A binder for this site on a thioesterase domain-containing protein from Actinomycetota faced a problem of mixed chemistry. Aromatic and aliphatic side chains lay among charged residues and exposed backbone groups. Covering nonpolar surface is generally favorable, but polar groups that lose their water need new partners.

The target sequence: MMTDQVSAEAINAMLRHEFPEISYRCAEIGDRRAIAAYEIAPIDLRPGGYVSGPTQFALADAALWFATFAALGRIEPMALTSDLSIRFLRPATGHDLRCSATIDILTHRRALGTCTVWSSEQPDMITAIAHGSYALPGDVR

The starting design, a helical minibinder of 82 residues: VSEEELEEALRRLREFARLYMAEGYGRMSPSELAEALAKFLGLSERQYEEFDERFTKRVKRRGSFAIFYAIMKKVLVEVLSS

All structures and binding outcomes here were predicted by a model rather than measured. Each variant was made from the best design so far, the incumbent, and compared with it. Target residues are always labelled as such; all others belong to the binder.

## Variant 1: I67Q

I67, in helix 4, lay against target F19, I22 and W65. With glutamine there, the design ranked lower, and the start remained the incumbent. The model could not place the variant reliably, so its contacts were unknown. A polar amide probably suited this hydrophobic cluster poorly.

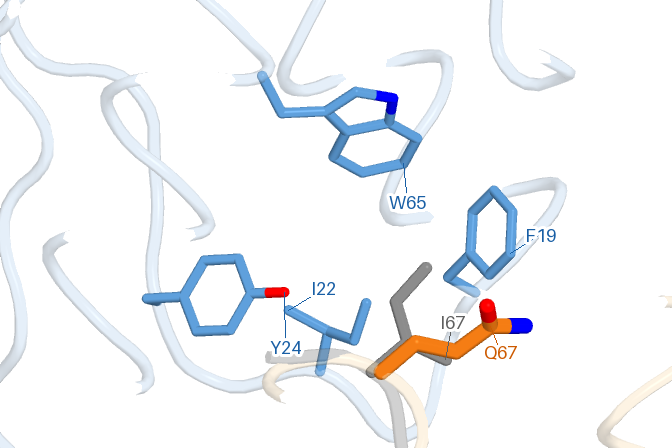
I67Q, with the old side chain in gray, the new one in orange, and target F19, I22, Y24 and W65 in blue. Here and below, any dashes link polar atoms that lie close in one sampled model; only those that persist from model to model count as bonds in the text.

## Variant 2: A22M

A22, in the loop after helix 1, had no lasting contact with the target. Computed binding went up with methionine, and the mutation was kept. M22 reached target P54, F57 and F88, while M21 left target F57. Y25 and the F65 backbone also engaged target T81. The long, flexible side chain likely covered nonpolar surface beyond the reach of alanine.

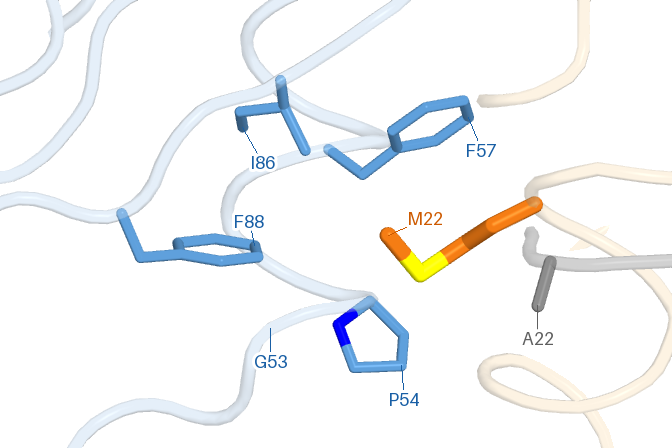
A22M near target P54, F57 and F88, with the old binder overlaid on the new pose.

## Variant 3: L10Y, R18E, M22Q

In helix 1, L10 touched target I43 and R18 grazed target P54, while loop residue M22 covered target P54, F57 and F88. The triple mutant ranked higher and became the incumbent. Y10 stayed on target I43, and E18 rested on target P54 and formed a salt bridge with target R46. Q22 disengaged, but M21 took up target F57 and F88. Reversing the charge near a target arginine may have helped, although no mutation was isolated.

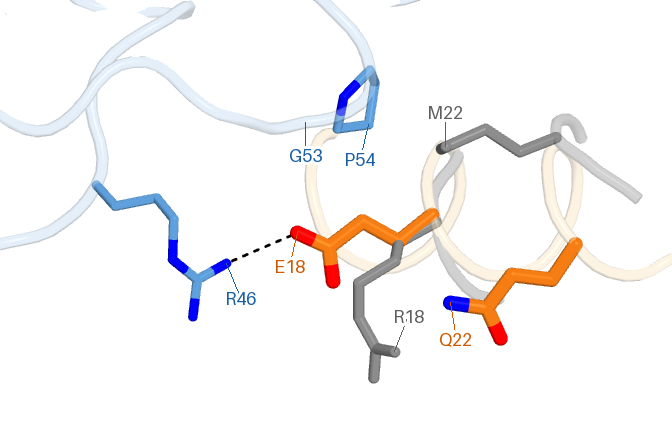
M22Q and R18E near target R46, G53 and P54, with the old binder overlaid on the new pose.

## Variant 4: Y10F, E18D

Y10, which lay on target I43, lost its hydroxyl, and E18, which met target R46 and P54, was shortened by one carbon. Computed binding went down sharply, so neither change was kept. F10 still touched target I43 and D18 target P54, but the salt bridge was gone, as were the contacts of F65 with target P54 and I71 with target E21. Either mutation could have been responsible.

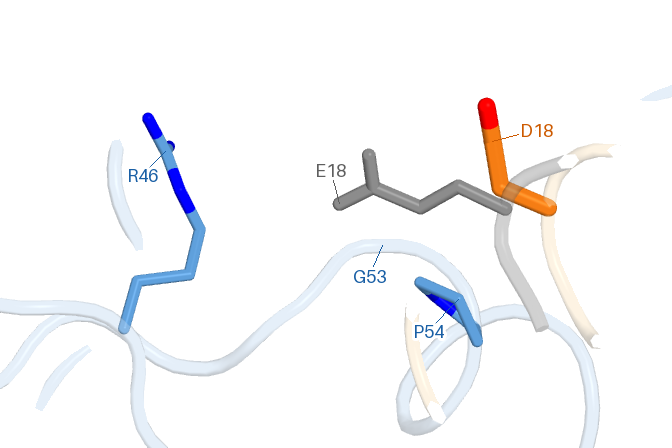
E18D beside target R46, G53 and P54.

## Variant 5: R11F

R11, in helix 1, made no consistent target contact. The variant ranked about the same, and the incumbent stayed. F11 found no partner either, which suggests that added hydrophobicity does little away from the interface.

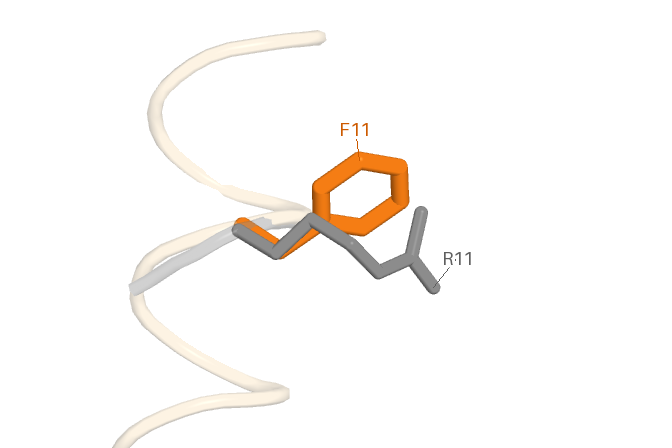
R11F, with no target residue near enough to be drawn.

## Variant 6: M21F

M21, at the end of helix 1, rested on target F57 and F88. Phenylalanine gave a poorer predicted binder and was dropped. F21 kept target F57 but lost target F88, and F65 left target P54, although new hydrogen bonds appeared elsewhere. A rigid ring may have fitted between the target's aromatics less easily than flexible methionine.

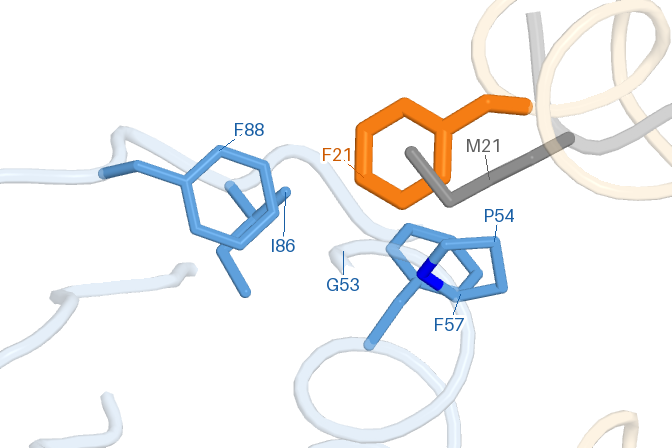
M21F with target P54, F57, I86 and F88.

## Variant 7: Y69R

Y69, in helix 4, leaned on target P54. The arginine variant ranked far lower and was discarded. No dependable bound arrangement emerged. Aromatic rings pack well against proline, and a flexible cation was presumably a poor substitute.

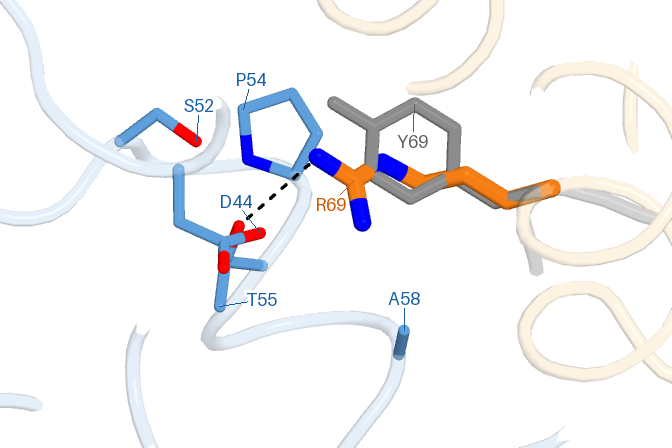
Y69R near target D44, S52, P54, T55 and A58.

## Variant 8: Q22M

Q22, which had no stable target partner, was returned to methionine. The result was a better predicted binder and the new incumbent. M22 again covered target P54, F57 and F88, replacing M21 on the two aromatics. G63 gained a backbone hydrogen bond with target T81, and S64 engaged target W65 and Y134. Methionine had now outranked both alanine and glutamine, probably by combining reach with hydrophobicity. Variant 3 had therefore likely advanced in spite of M22Q.

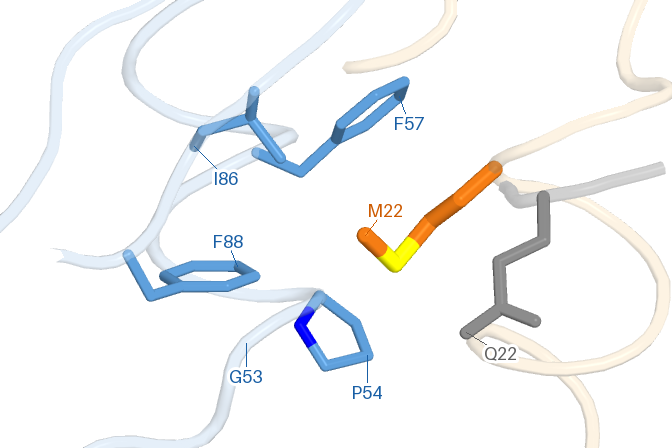
Q22M near target P54, F57 and F88, with the old binder overlaid on the new pose.

## Variant 9: E18D

In this incumbent, E18 touched target P54 without a steady salt bridge. Aspartate ranked far lower, so glutamate stayed. D18 nevertheless kept target P54 and even gained a salt bridge with target R46, so the contacts did not explain the loss. Designs with D18 had now fared badly both with and without that ion pair, a warning against judging a design by one attractive contact.

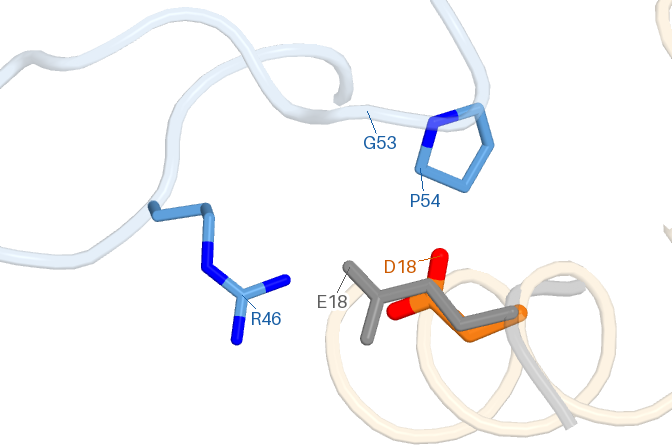
E18D with target R46, G53 and P54.

## Variant 10: R14Q

R14, in helix 1, hydrogen-bonded to the backbone of target I43 and L45 and touched target S52. Computed binding went up, and glutamine was carried forward. Q14 made the same contacts, leaving the cause open. Possibly a neutral amide satisfied those backbone groups without bringing positive charge near target R46.

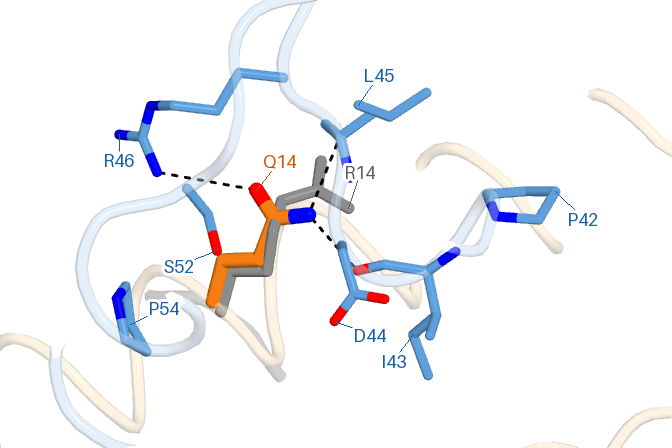
R14Q beside target I43, L45, R46 and S52.

## Variant 11: G63L, V77E

G63, in the loop before helix 4, shared a backbone hydrogen bond with target T81, and V77, in helix 4, only brushed target I43. The pair ranked higher, and both mutations were kept. L63 now lay on target F19 and E77 on target I43, presumably through its methylene groups. The A66 backbone gained a hydrogen bond to target Y24, while S64 released target D61 and W65. Extra nonpolar contact at either position could account for the gain.

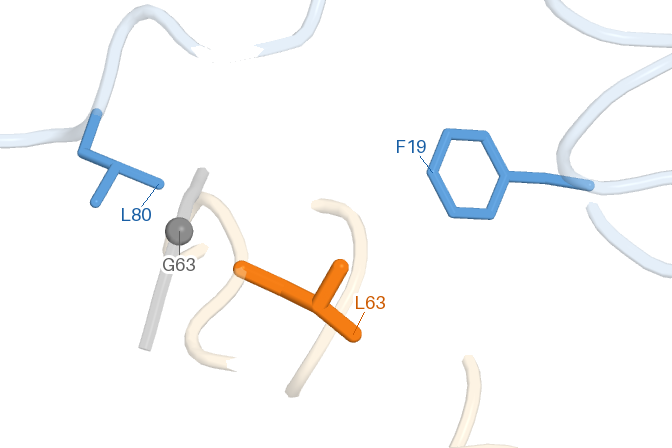
G63L with target F19 and L80.

## Variant 12: R61F, I67V, K73G

Loop residue R61 touched target M78, and I67 met target F19 and W65. K73, in helix 4, hydrogen-bonded to target Y38, lay along target I43 and formed a salt bridge with target D44. This was a far poorer predicted binder and was set aside. F61 and V67 retained their partners, with V67 adding target I22, but G73 touched nothing and E77 left target I43. Losing the lysine was the likeliest cause, though it was not tested alone.

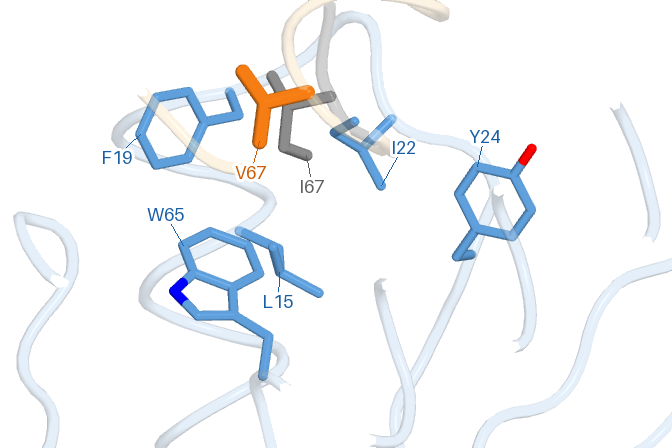
I67V among target L15, F19, I22, Y24 and W65.

## Variant 13: F65G

F65, at the start of helix 4, sat against target F57, A58, D61 and T81, and its backbone hydrogen-bonded to the last two. Computed binding went down, and phenylalanine was retained. G65 preserved the hydrogen bonds but none of the packing, and A66 lost target A58. The ring probably added useful burial, and glycine may also have loosened the helix.

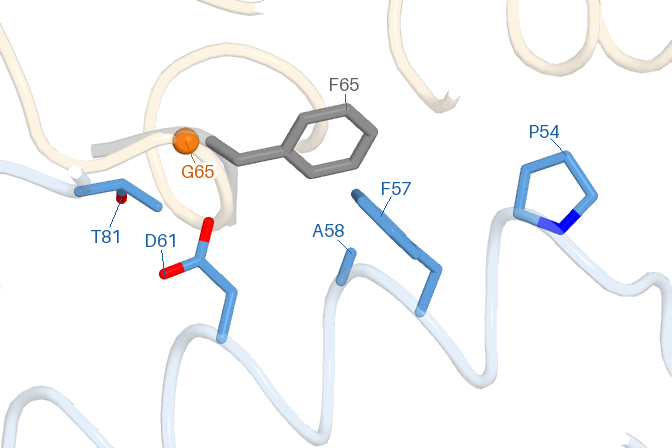
F65G with target F57, A58, D61 and T81.

## Variant 14: E77G

E77 rested against target I43. Without this side chain the design ranked far lower, leaving the incumbent in place. G77 had no lasting contact, and the losses spread: Y10 left target P42, L13 left target I43, and A66 lost its hydrogen bond to target Y24. E77 may have helped seat both helices around target I43, through packing or helix stability.

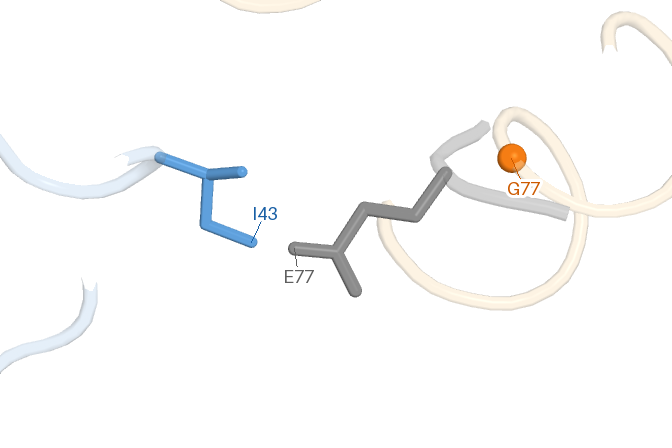
E77G beside target I43.

## Variant 15: Y10I

Y10 spanned target P42 and I43. With isoleucine, computed binding went down steeply, and tyrosine stayed. I10 held target I43 but missed target P42. The shorter, branched side chain apparently could not cover the same surface, and new contacts from R62 and S64 did not compensate.

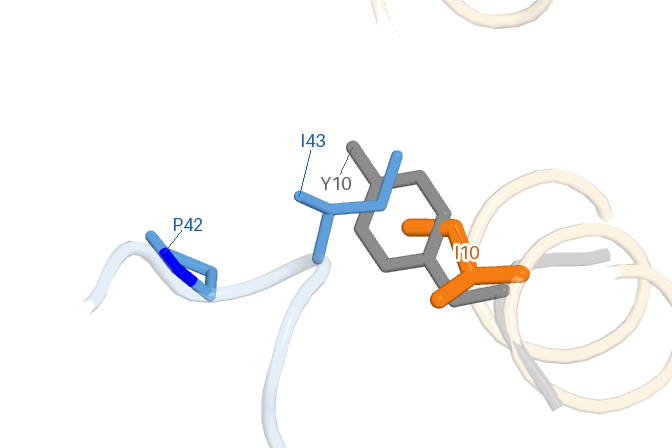
Y10I against target P42 and I43.

## Variant 16: A66E, E77R

A66, in helix 4, nestled among target Y24, A58, D61 and A62, while E77 touched target I43. The double mutant ranked far lower and was not adopted. E66 placed its carboxylate near target D61 and lost the backbone hydrogen bond to target Y24. R77 and L13 both fell away from target I43. Crowding and charge repulsion at position 66 were plausible causes, but could not be separated from the loss at 77.

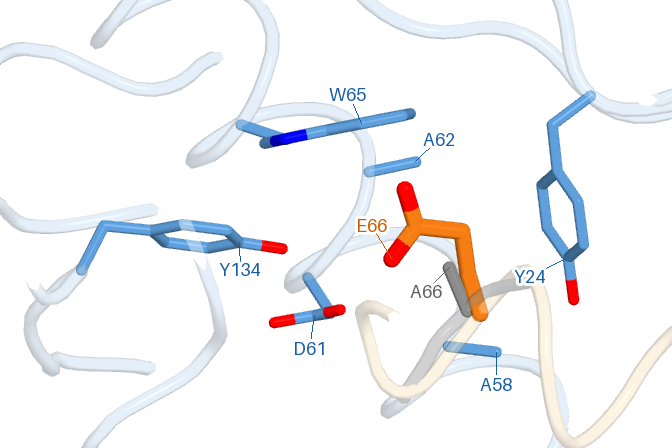
A66E among target Y24, A58, D61 and A62.

## Variant 17: R58K, R61M

R58, in helix 3, formed a salt bridge with target E21, and R61 lay on target M78. Replacing both gave a far poorer predicted binder, so the arginines remained. K58 kept the salt bridge and M61 the packing, and the contacts offered no clear reason for so large a drop.

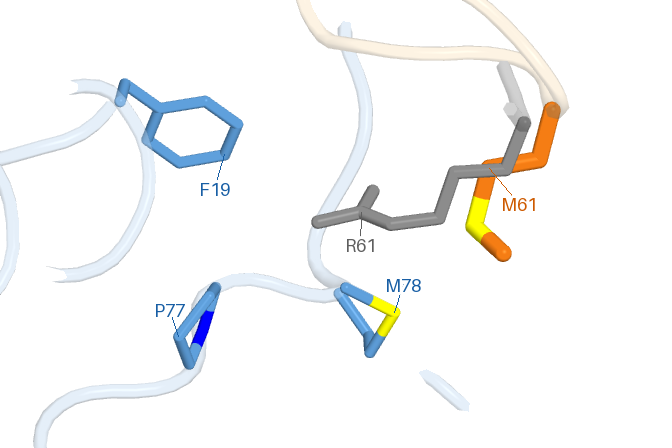
R61M near target F19, P77 and M78.

## Variant 18: L63K, K74N

L63 covered target F19, while K74, in helix 4, skimmed target E21. Computed binding went down by a wide margin, and the incumbent stood. K63 still touched target F19, and N74 met target E21 and hydrogen-bonded to its backbone. Partly burying a charge at position 63 may have been costly, but asparagine also tends to weaken helices.

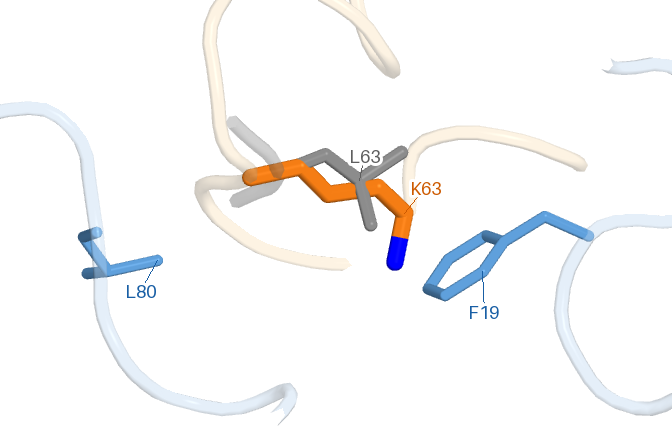
L63K beside target F19 and L80.

## Variant 19: R58L, R62W

R58 paired with target E21, and loop residue R62 made only glancing contact with target L80. The variant ranked lower and was not kept. L58 had no steady partner, and W62 engaged target L80 no more closely than arginine had. The likely reading is that a salt bridge was given up with no packing in return, though neither mutation was tried alone.

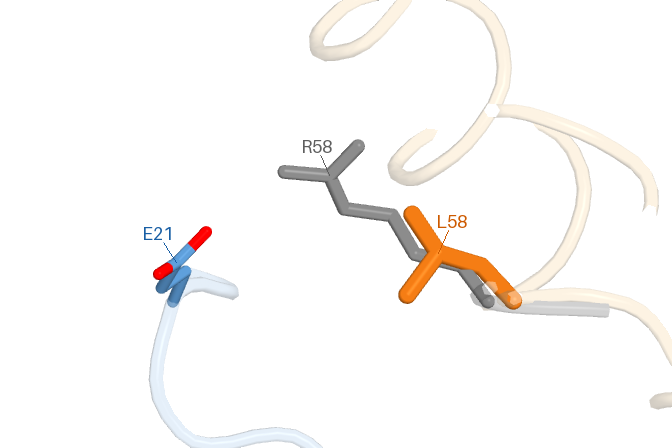
R58L with target E21.

## The final design

The best design was variant 11, which ranked far higher than the start and had a confidently predicted interface. It carried L10Y, R14Q, R18E, A22M, G63L and V77E.

Its sequence: VSEEELEEAYRRLQEFAELYMMEGYGRMSPSELAEALAKFLGLSERQYEEFDERFTKRVKRRLSFAIFYAIMKKVLEEVLSS

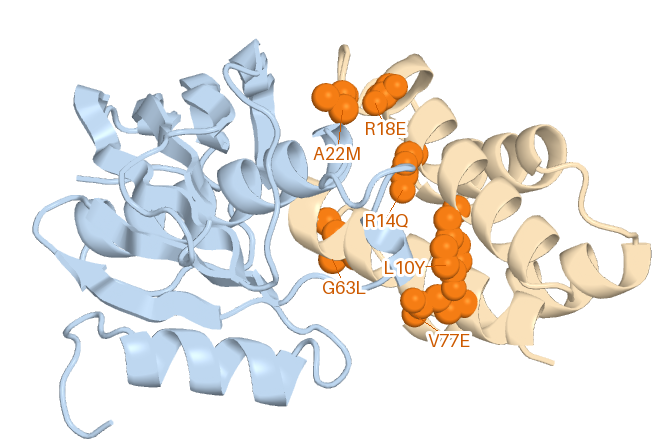
The final complex, with the target in pale blue, the binder in pale orange and side chains that differ from the start as orange spheres.

## What the predictions favored

Along helix 1 and the following loop, the predictions favored tyrosine at 10 over target P42 and I43, glutamine at 14 against the target backbone, glutamate rather than aspartate at 18, and methionine at 22 reaching target P54 and F57. In helix 4, they favored an aromatic ring at 65 on target F57 and A58, a hydrophobic side chain at 67 on target F19 and W65, tyrosine at 69 on target P54, and a side chain such as glutamate at 77 reaching target I43. Single mutations supported each of these choices.

Evidence from combined mutations was less certain. It pointed to leucine at 63 on target F19, a small residue at 66 beside target D61, lysine at 73 for target D44, and arginines at 58 and 61 by target E21 and M78.

The predictions argued against polar or charged replacements at 67 and 69, phenylalanine at 21, and trimming interface side chains to glycine. On the whole they favored well-fitted coverage of the nonpolar patches, and an added hydrogen bond or salt bridge was no assurance of a higher rank.